# Shaping a minibinder for a blue-light sensor

The target is an FAD-dependent blue-light sensor from Leeuwenhoekiella aequorea, possibly a single domain of the full protein. Its site combines strand residues, neighbouring loops and a helix near the C-terminus.

Target sequence: MIYTLTYVSTAVNLFDNTEINSVLNAVKEQNKVLNISGFLVYKEGTYLQLLEGDKEVVSKLYEKIRSDERHKNVLTLQQSQVSQRVFDDYESGFLVPNNTNLIFDLNSYLKYLRLLEDKEVNQIITIVESIYSKM

Starting binder, 75 residues: GLEEIFEDILKALKENAENPAQEKAVKEIEEEIEEAEEDDGFYNYDNEKFLELRIIAVLLLIGFAKERRELARRQ

The two are predicted to dock like this:
Amino acid sequence: MIYTLTYVSTAVNLFDNTEINSVLNAVKEQNKVLNISGFLVYKEGTYLQLLEGDKEVVSKLYEKIRSDERHKNVLTLQQSQVSQRVFDDYESGFLVPNNTNLIFDLNSYLKYLRLLEDKEVNQIITIVESIYSKM
Amino acid sequence: GLEEIFEDILKALKENAENPAQEKAVKEIEEEIEEAEEDDGFYNYDNEKFLELRIIAVLLLIGFAKERRELARRQ
């Protein structure tokens, strides 16, 4: 069983492009080490992240995220256990389109995932699309 | 569970509302959540209404943060 967790948080301080790229790269490297897949999106002080992996590992990482001084208002949107990873092909430690010069389009990837017609995946996609479109 | 998720969201909304309009919006979403709970209960975690309410409430919080930043930028 794979544990999946989606959350939103607000940054204490806004980051410029260099700072946010540094943060995103650090998250990617950590998630690679922890065998966590998913994504992290940052836009204008709002983070949206999906974490997929071993329940104990993801839960421990989430506790660190909730206690991190760089975040506030860390709010769980969904958590569940699924039979297999959704984001394996998309991301081993994937990081993030933003609304500037990103070459990756999260919306296009989510549209692709809907073609799988998986009920558990569709609920997650609905949450992500709804939040991402309004960030 | 779902009850804990809504409790956390409502707590964050109340802590972050800074003016009467924001406080009114928090009351309105809180009432909608209470009505949904009374009508259907939290029996179906995947219920579309509860999914929609979570999304709306979190978007409201994001909006509060944006308004706060806009006010700070003007100074």
């Amino acid at each position: 069983m794979i544990y999946t967790l989606t959350y939103v948080s607000t940054a204490v301080n806004l980051f410029d492009n260099t700072e946010i790229n540094s943060v995103l790269n650090a998250v990617k490297e950590q998630n690679k080490v922890l065998n966590i897949s998913g994504f992290l999106v940052y836009k204008e002080g709002t983070y949206l992240q999906l974490l997929e992996g071993d329940k104990e590992v993801v839960s421990k990482l989430y506790e660190k995220i909730r206690s991190d001084e760089r975040h506030k208002n860390v709010l769980t949107l969904q958590q569940s256990q699924v039979s297999q990873r959704v984001f394996d092909d998309y991301e081993s430690g994937f990081l993030v389109p933003n609304n500037t010069n990103l070459i990756f389009d999260l919306n296009s990837y989510l549209k692709y995932l809907r073609l799988l017609e998986d009920k558990e995946v569709n609920q997650i996609i609905t949450i992500v699309e709804s939040i991402y479109s309004k960030m | 569970g779902l009850e804990e998720i809504f409790e956390d969201i409502l707590k964050a909304l109340k802590e972050n509302a800074e003016n009467p309009a924001q406080e009114k919006a928090v009351k309105e979403i809180e009432e909608e959540i209470e009505e949904a709970e009374e009508d259907d209960g939290f029996y179906n975690y995947d219920n579309e209404k509860f999914l929609e309410l979570r999304i709306i409430a979190v978007l409201l919080l994001i909006g509060f943060a944006k308004e706060r930043r806009e006010l700070a930028r003007r100074q």

Binder helix 1 initially meets target N73 and L75. Binder helix 3 crosses the hydrophobic target residues V8, L77, I127 and I131 and reaches the loops at L14 and E44.

Nothing here comes from measurement; every structure and outcome is a prediction. Each design edits the template, meaning the best binder so far, and is compared with it. Edited residues always belong to the binder.

## Design 1

Q: L59, in helix 3, rests on target I131 and K134. Should I expect L59->V to leave binding intact, or change it?

A: Leave it intact, by prediction, so the template stays. The shorter valine keeps K134 and loses I131, suggesting that this hydrophobic contact is dispensable.

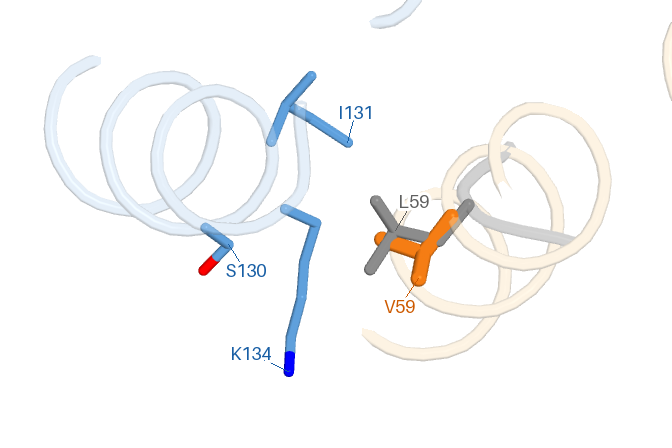
L59->V beside target S130, I131 and K134, with the old side chain gray, the new one orange and target residues blue. The close-ups each come from a single predicted structure, whose polar contacts are dashed; some don't hold up in repeat predictions, and the text doesn't count them.

## Design 2

Q: L59 touches target I131 and K134, and L61, also in helix 3, touches target N73 and L75. Do L59->Y and L61->F make a better or a worse binder?

A: Neither; predicted binding stays comparable, and the template stands. Y59 trades I131 for a hydrogen bond to the target S130 backbone, while F61 adds target V8, S9 and T10. Both rings apparently fit, but extra contact brings no clear gain.

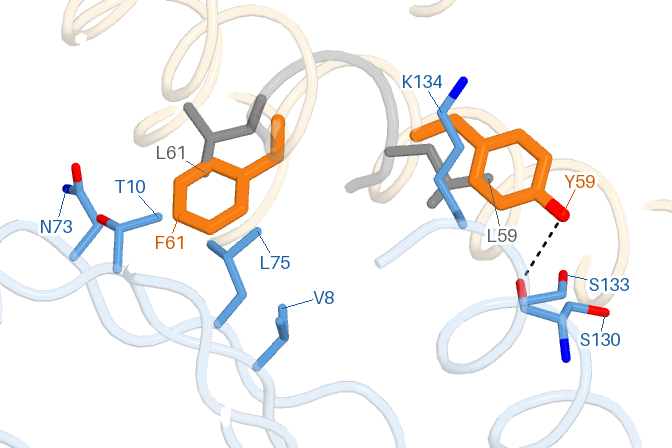
L59->Y and L61->F near target V8, T10, N73, L75, S130 and K134.

## Design 3

Q: In helix 3, I55 lies against target I127 and S130, while R69 touches target L14 and hydrogen-bonds to the E44 backbone. Are I55->S and R69->M likely to harm binding?

A: Yes, the pair is predicted to be harmful and is dropped. S55 hydrogen-bonds to S130 but leaves I127, and binder L51 loses its hold on the target helix. M69 touches target L14 and G45 without the E44 bond. Lost hydrophobic cover is a plausible cause, though neither edit is isolated.

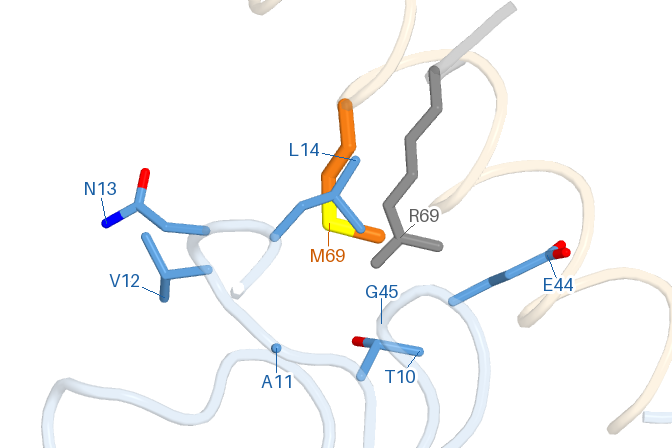
R69->M near target L14, E44 and G45.

## Design 4

Q: A12, in helix 1, touches target L75, and L51, in helix 3, touches target Q123, T126 and I127. Do A12->Y and L51->M strengthen, weaken or preserve binding?

A: They weaken it greatly, by this prediction, and are discarded. No reliable binding arrangement emerges. Tyrosine may overcrowd the space alanine occupies, but there are no contacts to settle the matter.

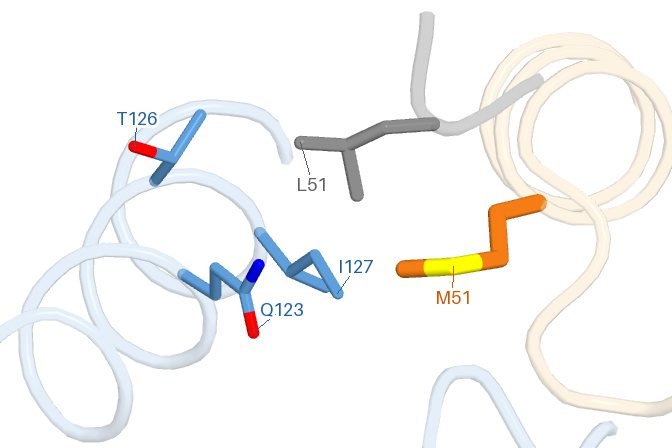
L51->M with target Q123, T126 and I127.

## Design 5

Q: R69 touches target L14 and bonds to the E44 backbone. Does R69->H give the target a stronger partner than the template?

A: No, an equivalent one in the prediction, so the template remains. H69 keeps L14 without the hydrogen bond, which therefore seems optional.

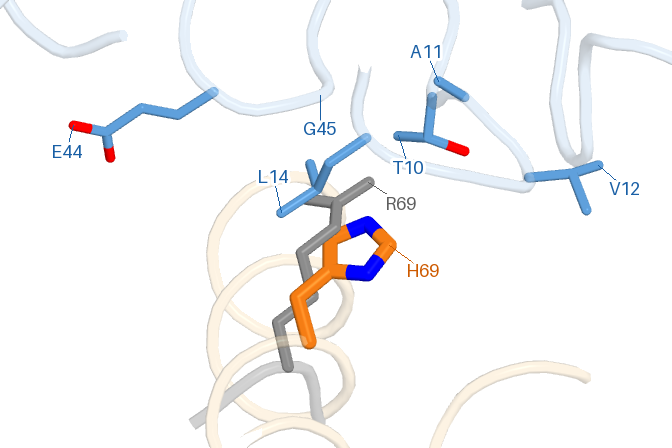
R69->H near target L14, E44 and G45.

## Design 6

Q: D8, in helix 1, only grazes target R66 and L75, while I55 rests on target I127 and S130. Should I expect D8->W and I55->F to leave binding intact, or change it?

A: Change it, much for the worse by prediction, and neither is kept. The binder finds no dependable placement. Either large ring could obstruct the approach of the two surfaces.

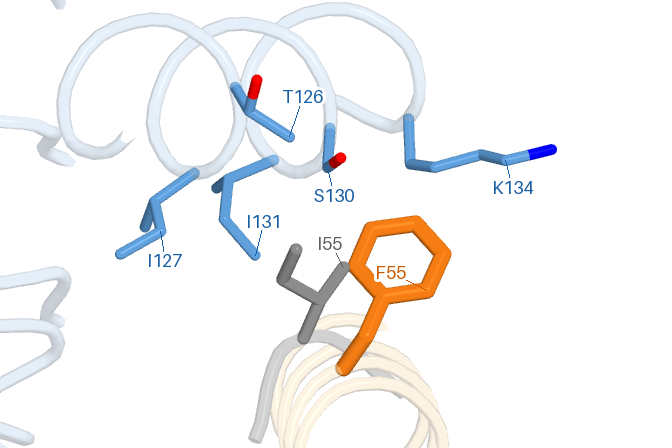
I55->F with target T126, I127, S130, I131 and K134.

## Design 7

Q: L51 meets target Q123, T126 and I127. Can you assess whether L51->Y makes a better or a worse binder?

A: A worse binder, as modelled, so leucine stays. Y51 retains only I127. A flat ring with a polar tip probably fits this stretch of target helix less well than leucine does.

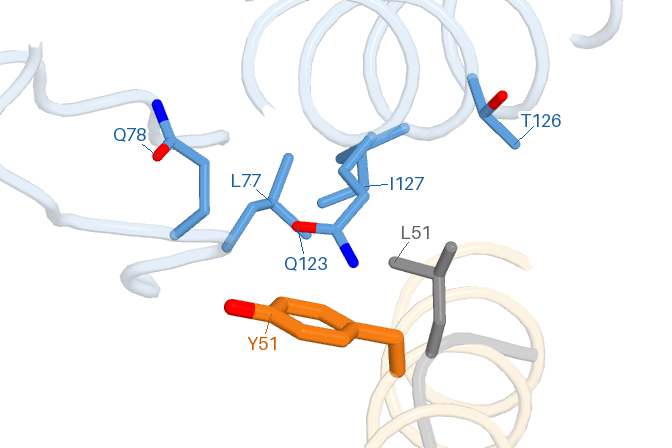
L51->Y near target Q123, T126 and I127.

## Design 8

Q: I5, in helix 1, brushes target T76 and L77, and R69 contacts target L14 and E44. Are I5->K and R69->Y likely to harm binding?

A: No, they are predicted to be neutral, and the template holds. The binder repositions, with K5 making no lasting contact and Y69 lying against target L14, F15 and E44. Binder E4 gains a salt bridge to target R66, perhaps offsetting contacts lost by binder A12 and L51.

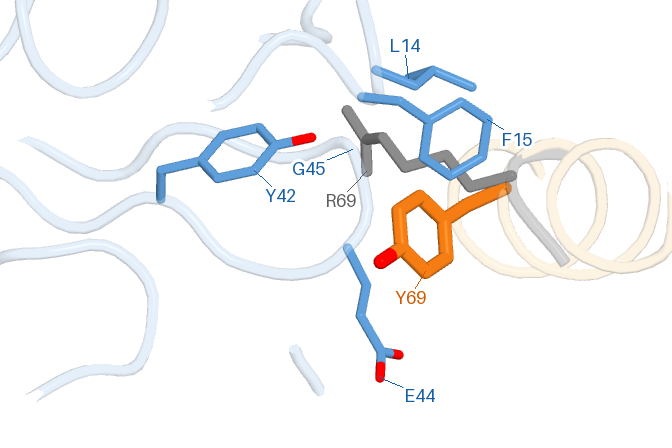
R69->Y near target L14, F15 and E44, with the old binder overlaid on the new pose.

## Design 9

Q: L59 sits against target I131 and K134. What is your best estimate: does L59->R strengthen, weaken or preserve binding?

A: Strengthens, by this computed estimate, and the design becomes the template. R59 keeps K134 and hydrogen-bonds to target S133 and the S130 backbone. Arginine's long stem can lie along the lysine while its tip reaches polar groups. The S133 bond, which neither valine nor tyrosine makes, may be the difference.

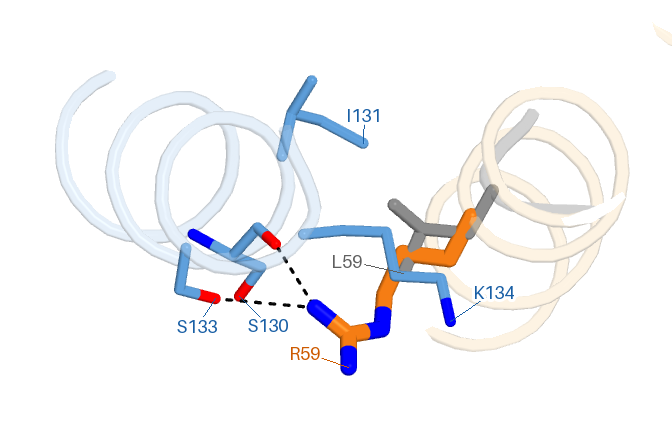
L59->R among target S130, I131, S133 and K134.

## Design 10

Q: L61 now touches target N73, and K66, in helix 3, hydrogen-bonds to the target K134 backbone. Do L61->H and K66->Q give the target a stronger partner?

A: Yes, a stronger one is predicted, and both enter the template. H61 touches target N73 and L75 and hydrogen-bonds to target T10, a bond phenylalanine cannot offer. Q66 keeps the backbone bond while removing a positive charge near K134. Either change could account for the gain.

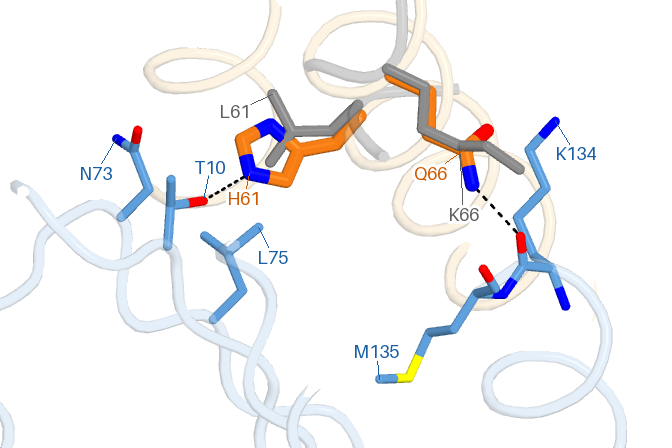
L61->H and K66->Q with target T10, N73, L75, K134 and M135.

## Design 11

Q: A12 touches target N73 and L75, and L51 touches target Q123 and I127. Should I expect A12->E and L51->V to leave binding intact, or change it?

A: Change it, with a large predicted loss, so both are dropped. Each position keeps its neighbours, and E12 even hydrogen-bonds to N73. However, binder N16 loses its own N73 bond, and binder I62 leaves target T46. Glutamate may displace N16, though the contacts hardly explain so large a drop.

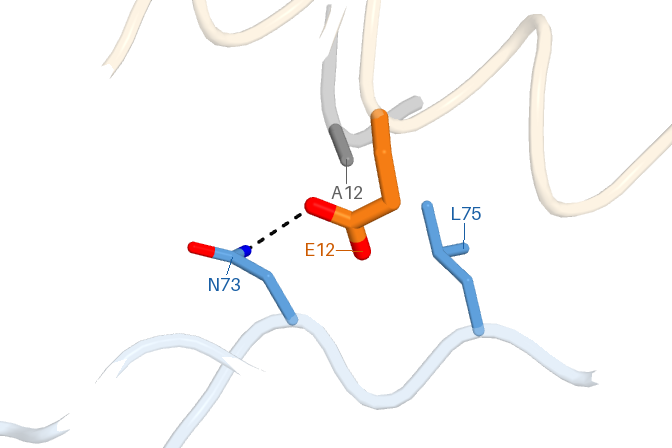
A12->E beside target N73 and L75.

## Design 12

Q: A12 lies against target N73 and L75, and I55 against target I127 and S130. Do A12->R and I55->T make a better or a worse binder?

A: A worse binder, by prediction, leaving the template unchanged. The binder settles differently: R12 keeps L75 but comes close to the positive target R66, and T55 touches target K134 instead of I127 and S130. Charge repulsion and lost hydrophobic contact may both contribute.

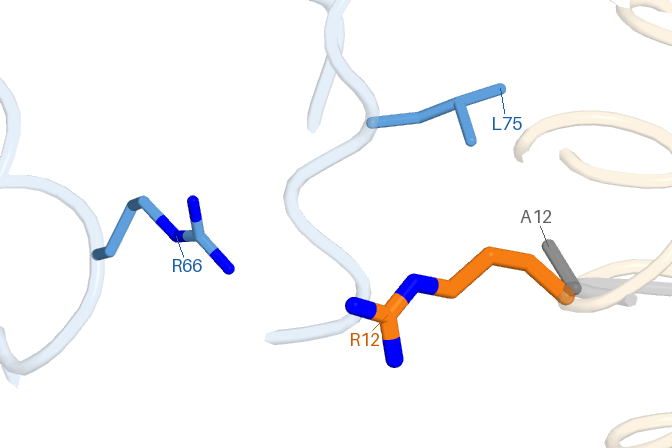
A12->R near target R66 and L75, with the old binder overlaid on the new pose.

## Design 13

Q: V58, in helix 3, nestles among target V8, L77 and I131. Is V58->T likely to harm binding?

A: No, it is predicted to be neutral, and the template keeps valine. T58 holds L77 and I131 but loses V8. Threonine's similar branched shape probably lets it stand in despite its hydroxyl.

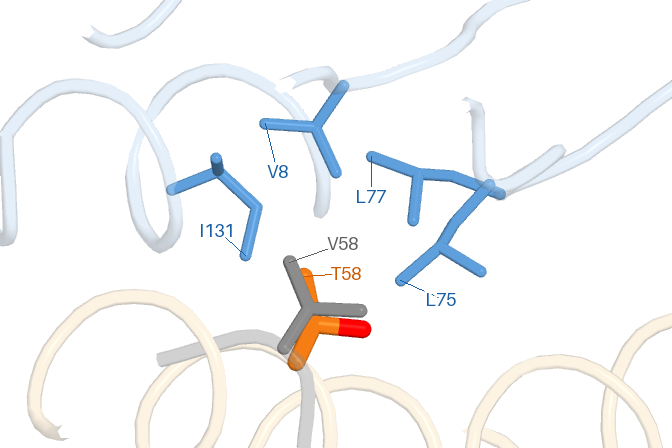
V58->T among target V8, L75, L77 and I131.

## Design 14

Q: I5 touches target T76, and R69 touches target L14 and E44, bonding to the latter's backbone. Do I5->Y and R69->P strengthen, weaken or preserve binding?

A: They weaken it, as modelled, and are set aside. Neither new residue stays in touch with the target. Proline may distort helix 3, and unlike the tolerated histidine and tyrosine at 69 it gives up L14. The edit at 5 could also contribute.

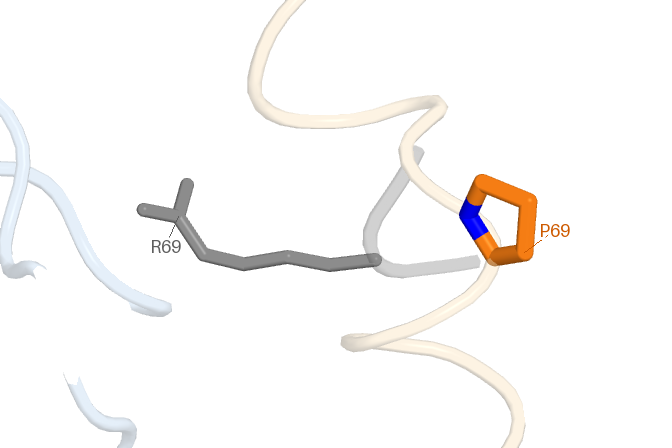
R69->P, with the old binder overlaid on the new pose and no target residue close enough to draw.

## Design 15

Q: E34, in helix 2, has no regular target contact, while Q66 bonds to the target K134 backbone. Do E34->K and Q66->E give the target a stronger partner?

A: No, a weaker one is predicted, so the template stays. K34 remains out of contact, and E66 merely brushes target M135. Glutamate lacks the side-chain hydrogen-bond donor of lysine and glutamine, which likely costs the backbone bond. An indirect effect of K34 remains possible.

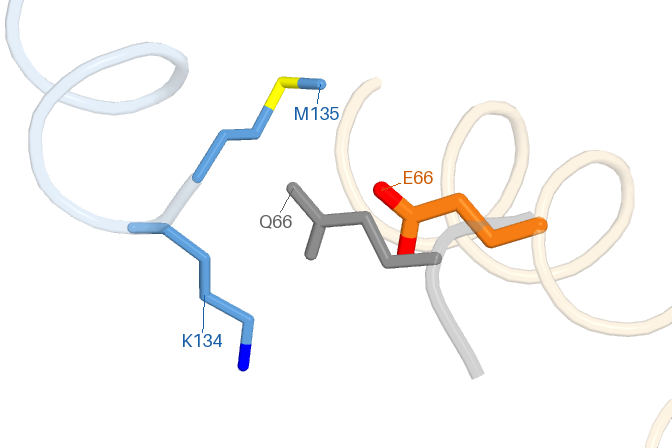
Q66->E beside target K134 and M135.

## Design 16

Q: In helix 1, I5 touches target T76, while L13 makes no lasting target contact. Should I expect I5->M and L13->A to leave binding intact, or change it?

A: Change it, sharply for the worse by prediction, and both are discarded. M5 keeps T76 and A13 stays off the target, yet binder D8, N16 and I62 lose their links to target R66, N73 and T46, respectively. L13 may support the binder's own core, although it is not tested alone.

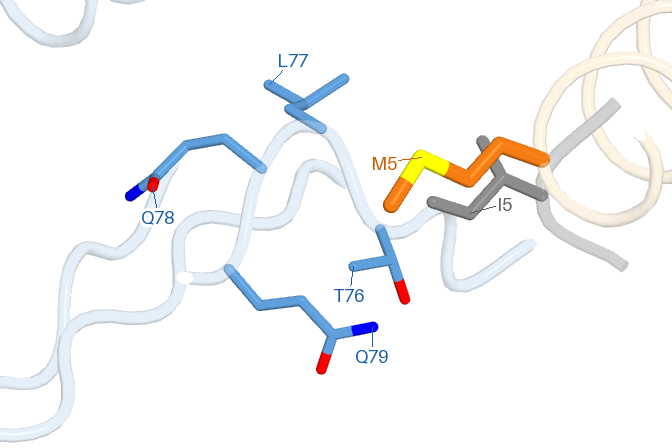
I5->M near target T76, L77, Q78 and Q79.

## Design 17

Q: R54, in helix 3, hydrogen-bonds to the target L77 backbone, and V58 touches target V8, L77 and I131. Do R54->V and V58->T make a better or a worse binder?

A: A better binder, by prediction, and it becomes the template. V54 only skims L77, while T58 keeps valine's partners. In the binder's loop, Y45 now bonds to the L77 backbone and D46 forms a salt bridge with target K119. Since V58->T alone is neutral, the gain probably needs R54->V, alone or in combination, perhaps because it makes room for the loop.

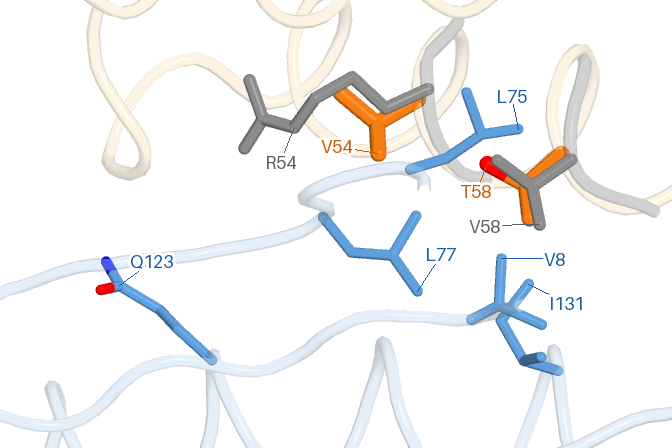
R54->V and V58->T with target V8, L75, L77, Q123 and I131.

## Design 18

Q: N44, in the binder's loop, has no persistent target contact. Is N44->A likely to harm binding?

A: No, it is predicted to be neutral, and the template stands. A44 also stays clear, but binder Y45 loses its bonds to target L77 and Q123, and binder D46 loses target K119. N44 may shape the loop, yet these bonds appear dispensable.

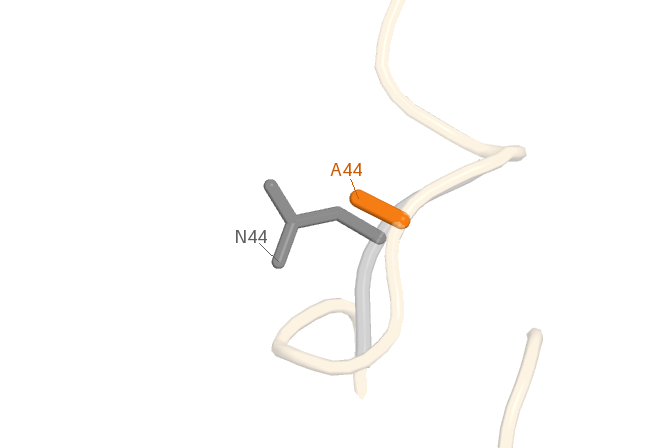
N44->A, with no target residue close enough to draw.

## What the target wants

The best binder overall is design 17, which carries R54->V, V58->T, L59->R, L61->H and K66->Q. It is predicted to bind far better than the start, with a confidently modelled interface.

Final sequence: GLEEIFEDILKALKENAENPAQEKAVKEIEEEIEEAEEDDGFYNYDNEKFLELVIIATRLHIGFAQERRELARRQ

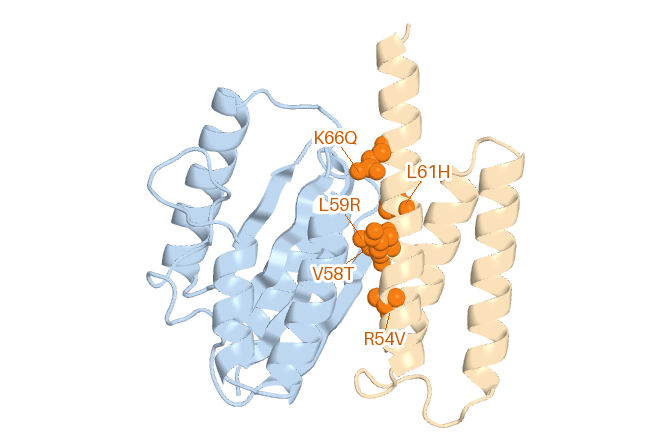
The final complex, with the target pale blue, the binder pale orange and side chains that differ from the start as orange spheres.

The predictions favor a compact, largely hydrophobic centre on binder helix 3. That means L51 and I55 against target I127, valine or threonine at 58 among target V8, L77 and I131, and I62 beside target T46. Valine suits binder position 54, at least alongside T58.

Around that centre they favor hydrogen-bond donors, with binder R59 reaching target S130 and S133, and Q66 reaching the target K134 backbone. Binder H61, gained together with Q66, lies by target N73 and L75, though its T10 bond does not persist. Position 69 accepts arginine, histidine or tyrosine against target L14. In helix 1, the favored designs keep a small A12 by target L75, N16 bonded to target N73, and L13 in place.

The predictions disfavor tyrosine at binder position 51. On the weaker evidence of paired edits, they also discourage bulky or charged residues at 12, aromatic or small polar ones at 55, tryptophan at 8, glutamate at 66 and proline at 69.